Engineer: The target is dihydrofolate reductase from Lapidilactobacillus concavus, and the site is a helical patch with adjoining loops.

The target sequence is MDETMLSYIWAEDRTGVIGDRGRLPWHLPTEMHHFTVLTTGHPIIMGARTFRSFPKGPLPNRRNLVLTHQPAHLLGQGIEVIHDVESIYRMIDAEPAEEFFVIGGNSLFESLLPLVDKLYQTQIDHDYRGDVRMIPIPWNQFELVRQRQLPADGQTPALTFNEYRRIKGKSKVEL

The starting binder, a nanobody, is QVQLVESGGGLVQPGRSLRLSCAASGYRSVFLYMAWYRQAPGKQRELVASIMILGSTDYADSVKGRFTISRDNGKNTVYLQMNSLKPEDTAVYYCNVGSGRYWGQGTQVTVSS

Backbone model:
């Protein structure tokens, strides 16, 4: 029985930009709604820099898991602090019914890449200014299972919402 | 629905070696965290060694240099090589997966003259 335990979710522009100076370079309510629909009711995992980019603190209706070496009280209320990637492994093992979403940044994406089951990629058909680009994804280990396209509309660029899953038999960490 | 099959315990003389095995099966193809614990009579269960899916290990101070934990991800199996055994290593050894959630039945290790 195969269950999705770990997913990535991110949005990127035509050149792979995911951020600029600690924030999203775009304001796209439709993309934010897509993110919210997918993650609500699920734990979300992020680095401290990503958490600090939230203007209103922890995202509602989701467990906010923040990887940091800082003490929990320095990040405020309504979060769960984790101090290393190995604690993430233990948490995922302990909660087999949960789908955990990694939402950034790149060091987390890199650290958990051997284990991720699903990829939720939003492609934004625009070029933005950015100083952070998504990490290389080994696309040959994943297959597209769902795609939804929204055409450009006024000042909103075209959006493509891709869902990939890891190909069965492409093992986590060279089994 | 997780099953753990432990083996390799027994009675041995001090200074000898044993190798414990624990094969995990069930709804997971591989666990991210696998560990050995032990419990001596009248004592609390204690961590002996743990190993993560990427190979990172941790050991109790009392076994460092003598015990080696390893895993075979393809078989979802964790091993404990126990060298230079001492009478104080006498305990029931338990396999643990799922970060404390799933435990084996235990295998007795007795180190005695």
């Amino acid at each position: 029985m195969d269950e999705t335990m770990l997913s990535y979710i991110w949005a990127e522009d035509r050149t792979g930009v995911i951020g600029d100076r600690g924030r999203l370079p775009w304001h796209l309510p439709t993309e934010m709604h897509h993110f919210t629909v997918l993650t609500t009711g699920h734990p979300i995992i992020m680095g401290a820099r990503t958490f600090r980019s939230f203007p209103k603190g922890p995202l509602p209706n989701r467990r906010n898991l923040v990887l940091t070496h800082q003490p929990a009280h320095l990040l405020g209320q309504g979060i769960e602090v984790i101090h290393d990637v190995e604690s993430i492994y233990r948490m995922i093992d302990a909660e087999p019914a949960e789908e955990f979403f990694v939402i950034g940044g790149n060091s987390l994406f890199e650290s958990l890449l051997p284990l991720v089951d699903k990829l939720y990629q939003t492609q934004i058909d625009h070029d933005y200014r950015g100083d952070v680009r998504m990490i290389p994804i080994p696309w040959n280990q994943f297959e597209l299972v769902r795609q939804r396209q929204l055409p450009a509309d006024g000042q909103t660029p075209a959006l493509t919402f891709n869902e990939y899953r890891r190909i069965k038999g492409k093992s986590k960490v060279e089994l | 629905q997780v099953q753990l099959v432990e083996s390799g315990g027994g009675l041995v003389q001090p200074g000898r070696s044993l190798r414990l095995s624990c094969a995990a099966s069930g709804y997971r193809s591989v666990f991210l965290y696998m560990a050995w614990y032990r419990q001596a009579p009248g004592k609390q269960r204690e961590l002996v060694a743990s190993i993560m899916i990427l190979g990172s290990t941790d050991y109790a101070d009392s076994v460092k240099g003598r015990f080696t934990i390893s895993r075979d991800n393809g078989k979802n199996t964790v091993y404990l090589q126990m060298n230079s055994l001492k009478p104080e290593d006498t305990a029931v050894y338990y396999c643990n997966v799922g970060s404390g959630r799933y435990w084996g039945q235990g295998t007795q290790v007795t180190v005695s003259s």

How do they meet?

Analyst: Mainly through the binder's CDR1 and CDR2 loops, around target Y89, R90 and D93, with CDR3 alongside. Numbering is sequential along each chain, not an antibody scheme. All structures and binding changes here come from a model judging predicted interfaces, not from measurement.

Engineer: The start is our working design, the basis for each variant until something beats it. Its M52, in CDR2, rests against target E86 and Y89. What does M52R do?

Analyst: It gives a predicted loss, with no reliable bound structure. Arginine could in principle pair with E86, but methionine's nonpolar chain probably suits Y89 better.

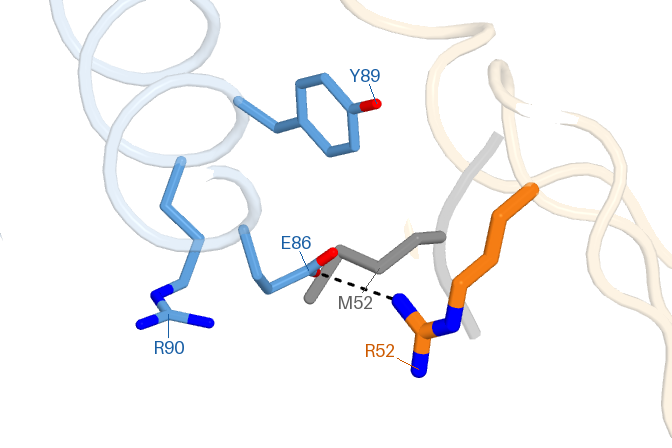
Binder M52R near target E86, Y89 and R90, with the old side chain gray, the new one orange and target residues blue. These views use one predicted model apiece and draw its polar contacts as dashes; the description keeps to bonds found in a majority of the models.

Engineer: Binder F31 touches target D93, and binder S99 touches target R90. What about F31Y with S99D?

Analyst: The pair is predicted to be tolerated, without gain, and is not kept. Y31 still touches D93 and D99 forms a salt bridge with R90, while binder I53 loses target V173. The bridge may only repay the cost of shedding water.

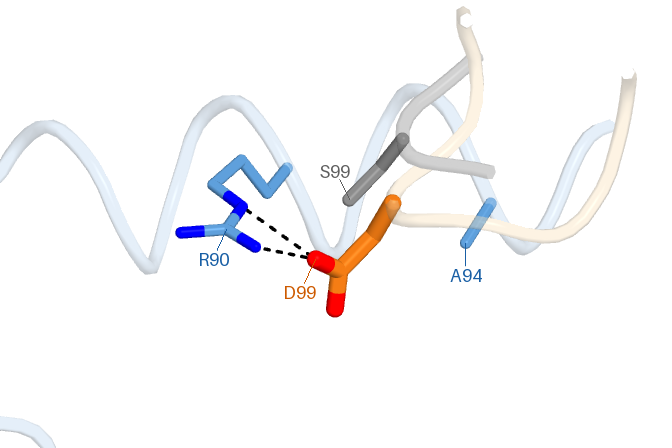
Binder S99D beside target R90 and A94.

Engineer: In CDR1, Y33 lies against target R90 and hydrogen-bonds through its backbone to target D93. Suppose Y33N comes with M52N, at the contact with target E86 and Y89?

Analyst: That variant is inferior by the score and cannot be placed confidently. Two short polar side chains probably remove useful packing, though neither can be blamed alone.

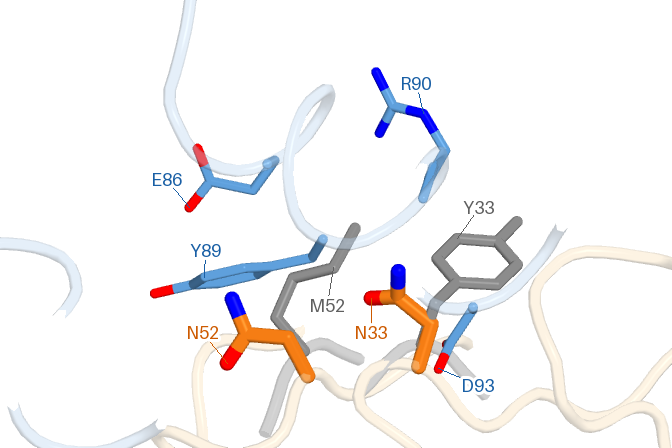
Binder Y33N and M52N with target E86, Y89, R90 and D93.

Engineer: And Y33F alone, taking the hydroxyl off the ring beside target R90?

Analyst: It is level by the score, so the working design stands. F33 keeps the old contacts and adds target E86 and Y89, but binder V30, M52 and I53 lose target L175, E86 and V173, respectively. These changes may cancel.

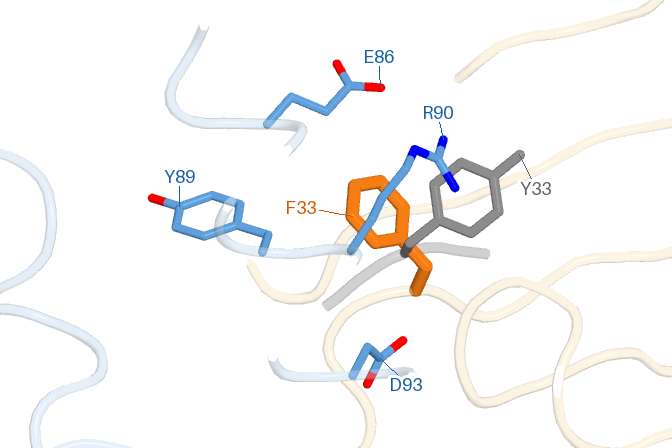
Binder Y33F among target E86, Y89, R90 and D93.

Engineer: I53, in CDR2, nestles against target Y89, L115 and V173. How does I53W fare with S99Y, next to target R90?

Analyst: The variant is less likely to bind, by the model, and has no dependable pose. Either large ring could crowd the interface.

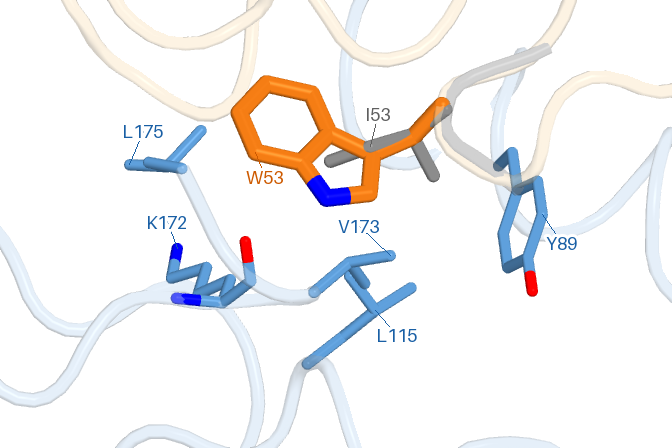
Binder I53W, laid onto the earlier design's pose, near target Y89, L115 and V173.

Engineer: R101, in CDR3, hydrogen-bonds to the backbone of target A94 and leans on target P96. What if R101E reverses its charge?

Analyst: That is predicted to be damaging, and the binder's placement becomes uncertain. Glutamate's side chain cannot donate that hydrogen bond and may be repelled by target D93.

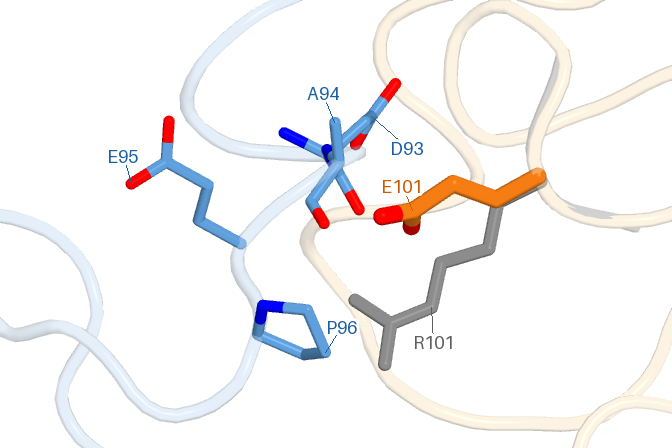
Binder R101E, overlaid on the earlier design's pose, with target D93, A94, E95 and P96.

Engineer: Back to binder Y33, with its contacts to target R90 and D93. What about Y33I?

Analyst: It brings a large predicted gain and becomes the working design. I33 retains both contacts and adds target Y89, although binder S56 loses its hydrogen bond to target E86. Phenylalanine also reaches Y89 without a gain, so isoleucine's compact, branched shape is the likelier explanation.

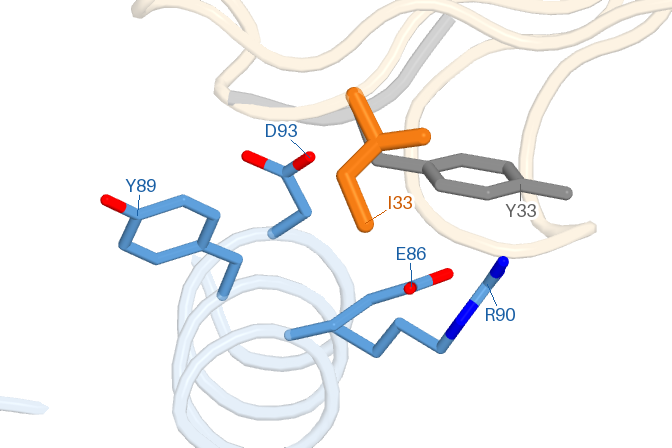
Binder Y33I among target E86, Y89, R90 and D93.

Engineer: Binder R28 now touches target M1 and M5, while binder S99 touches target R90 and hydrogen-bonds to its backbone. What do R28M and S99L do together?

Analyst: They are far inferior by the score, with no convincing complex. Losing a positive charge near the target's acidic N-terminus could matter, as could leucine's bulk, but the effects cannot be separated.

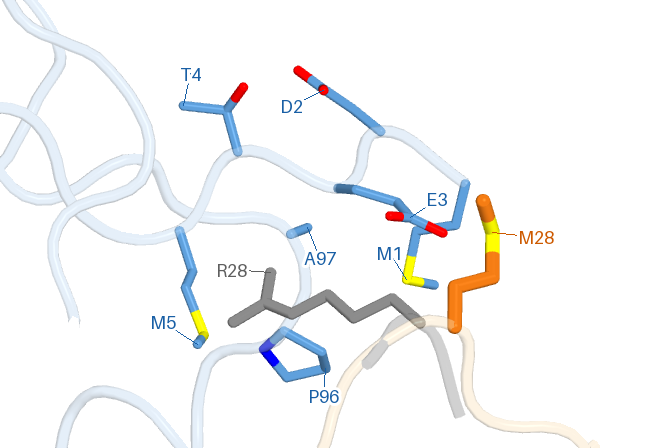
Binder R28M, laid onto the earlier design's pose, near target M1, D2, E3 and M5.

Engineer: In CDR1, S29 only grazes target L175, while V30 sits against it. What about S29K with V30P?

Analyst: The pair is predicted to be advantageous, and both are carried forward. K29 makes a salt bridge with target D117, touches target E3 and M5, and hydrogen-bonds to the E3 backbone. P30 just brushes target V173, and binder S99 gains target A94. The lysine contacts are suggestive, but proline may also help by stiffening the loop, so neither gets sole credit.

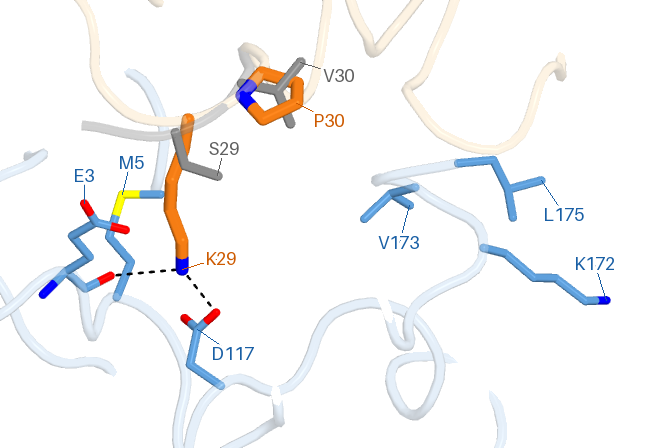
Binder S29K and V30P with target E3, M5, D117, V173 and L175.

Engineer: Binder M52 still meets target E86 and Y89. How does M52H compare?

Analyst: It is much less likely to bind, by the model, and finds no trustworthy pose. Like arginine and asparagine, histidine is more polar than methionine, which suggests this spot prefers nonpolar packing.

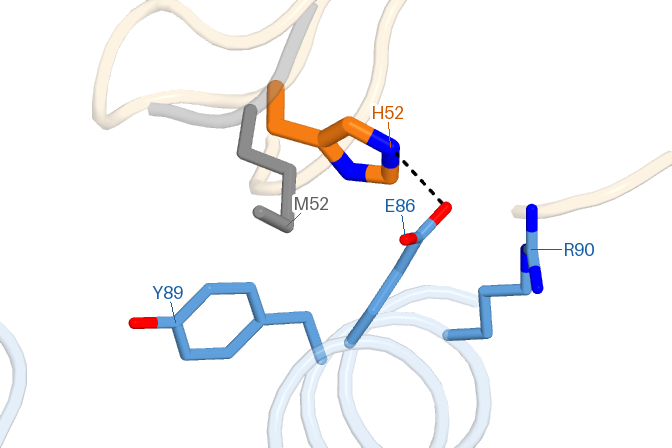
Binder M52H beside target E86, Y89 and R90.

Engineer: L32, in CDR1, sits among target Y89, I92, D93 and L115, with a backbone hydrogen bond to D93. What does L32T do?

Analyst: It causes a large predicted loss, leaving the bound arrangement unresolved. Threonine is shorter and more polar, so it probably fills this largely hydrophobic hollow poorly.

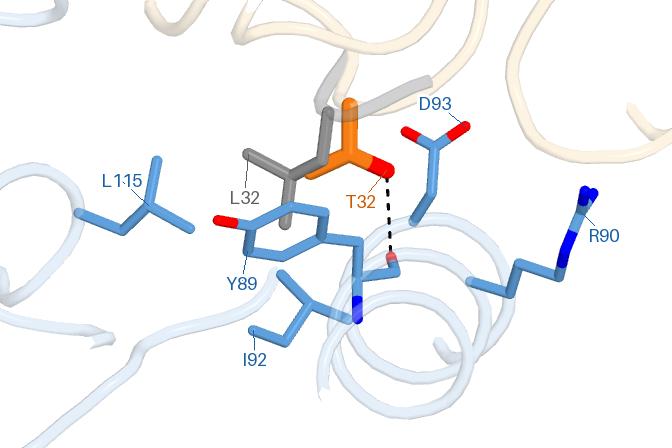
Binder L32T among target Y89, I92, D93 and L115.

Engineer: And I53M, where isoleucine contacts target Y89, L115 and V173?

Analyst: That substitution is predicted to be very damaging. M53 holds only L115. Binder L54 picks up V173, but binder K29 comes near target K172, another positive charge. Hydrophobicity alone seems insufficient here, and isoleucine's branched shape probably matters.

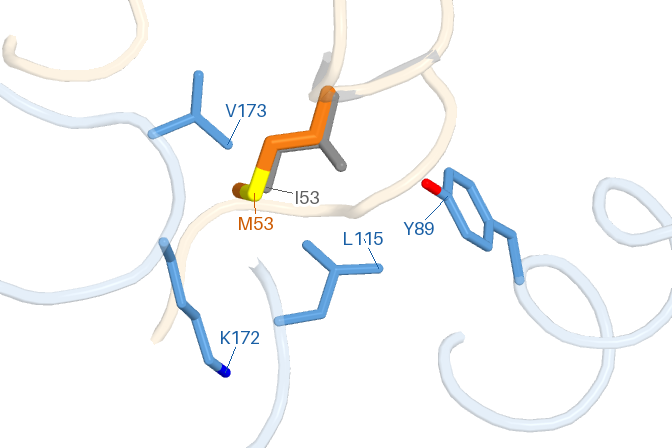
Binder I53M near target Y89, L115, K172 and V173.

Engineer: What about L32G, removing the side chain that meets target Y89, I92, D93 and L115?

Analyst: It is far inferior by the score, and no placement is credible. Glycine could still offer the backbone hydrogen bond, so this, like threonine, points to a need for leucine's nonpolar bulk.

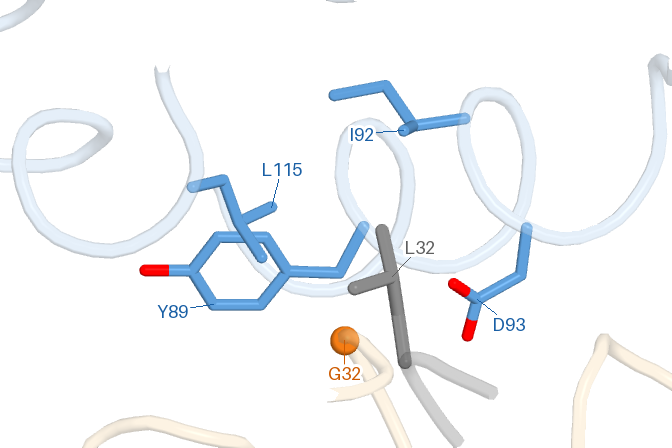
Binder L32G with target Y89, I92, D93 and L115.

Engineer: Binder S99 currently touches target R90 and A94. What happens with S99A?

Analyst: The variant is more likely to bind, by the model, and becomes the working design. A99 keeps both contacts and adds target D93. A methyl group may settle against the helix without the cost of burying a hydroxyl.

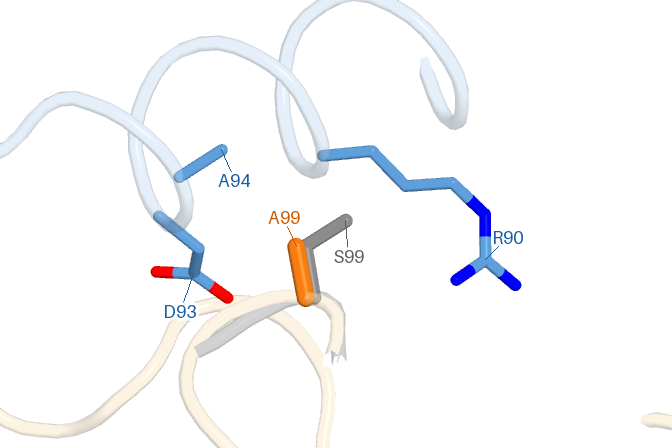
Binder S99A beside target R90, D93 and A94.

Engineer: Its neighbor G98 lightly skims target D93 and A94. What does G98D do?

Analyst: It gives a large predicted loss and no reliable pose, so glycine stays. Aspartate probably crowds the helix and puts negative charge beside D93.

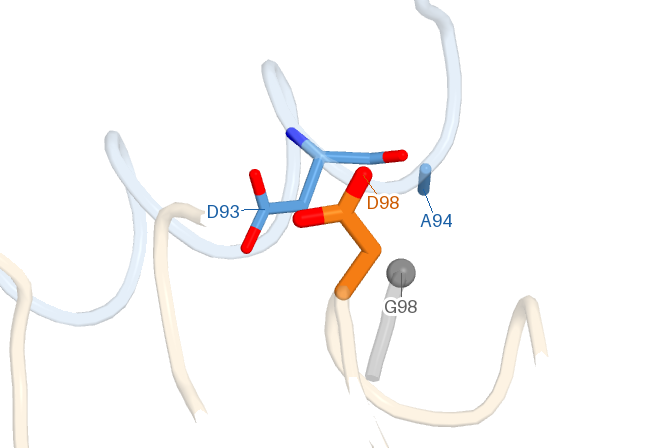
Binder G98D, overlaid on the earlier design's pose, near target D93 and A94.

Engineer: Which design is best overall?

Analyst: The one carrying S29K, V30P, Y33I and S99A. It is far superior to the start by the score, and its interface is predicted with confidence.

Its sequence is QVQLVESGGGLVQPGRSLRLSCAASGYRKPFLIMAWYRQAPGKQRELVASIMILGSTDYADSVKGRFTISRDNGKNTVYLQMNSLKPEDTAVYYCNVGAGRYWGQGTQVTVSS

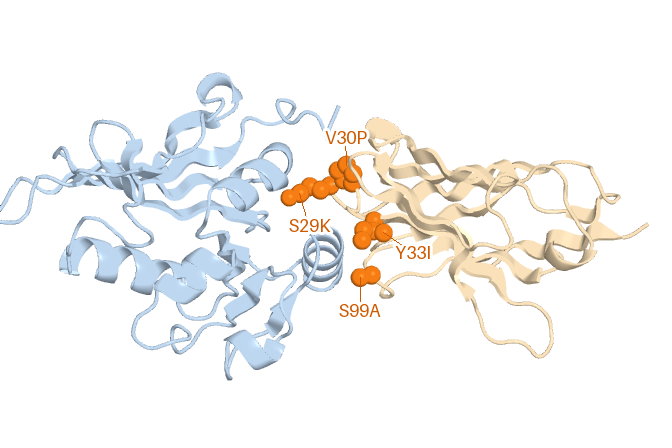
The final complex, with the target pale blue, the binder pale orange and side chains that differ from the start as orange spheres.

Engineer: What does this target want from a binder?

Analyst: The predictions favor a closely fitted nonpolar cluster around target Y89: leucine at binder position 32, isoleucine at 33 and 53, and methionine at 52. The backbones of 32 and 33 hydrogen-bond to target D93. In CDR3, they favor small residues against the helix, G98 and A99, plus R101 to hydrogen-bond with the target backbone at D93 and A94. At the edge, binder R28 and K29 form salt bridges with target E3 and D117, respectively, although no variant isolates either residue or the neighboring P30.

The predictions argue against shrinking binder L32, making 52 polar, reshaping I53, or placing acids at 98 or 101. Bulky residues at 99 are also suspect, though that evidence comes only from paired substitutions.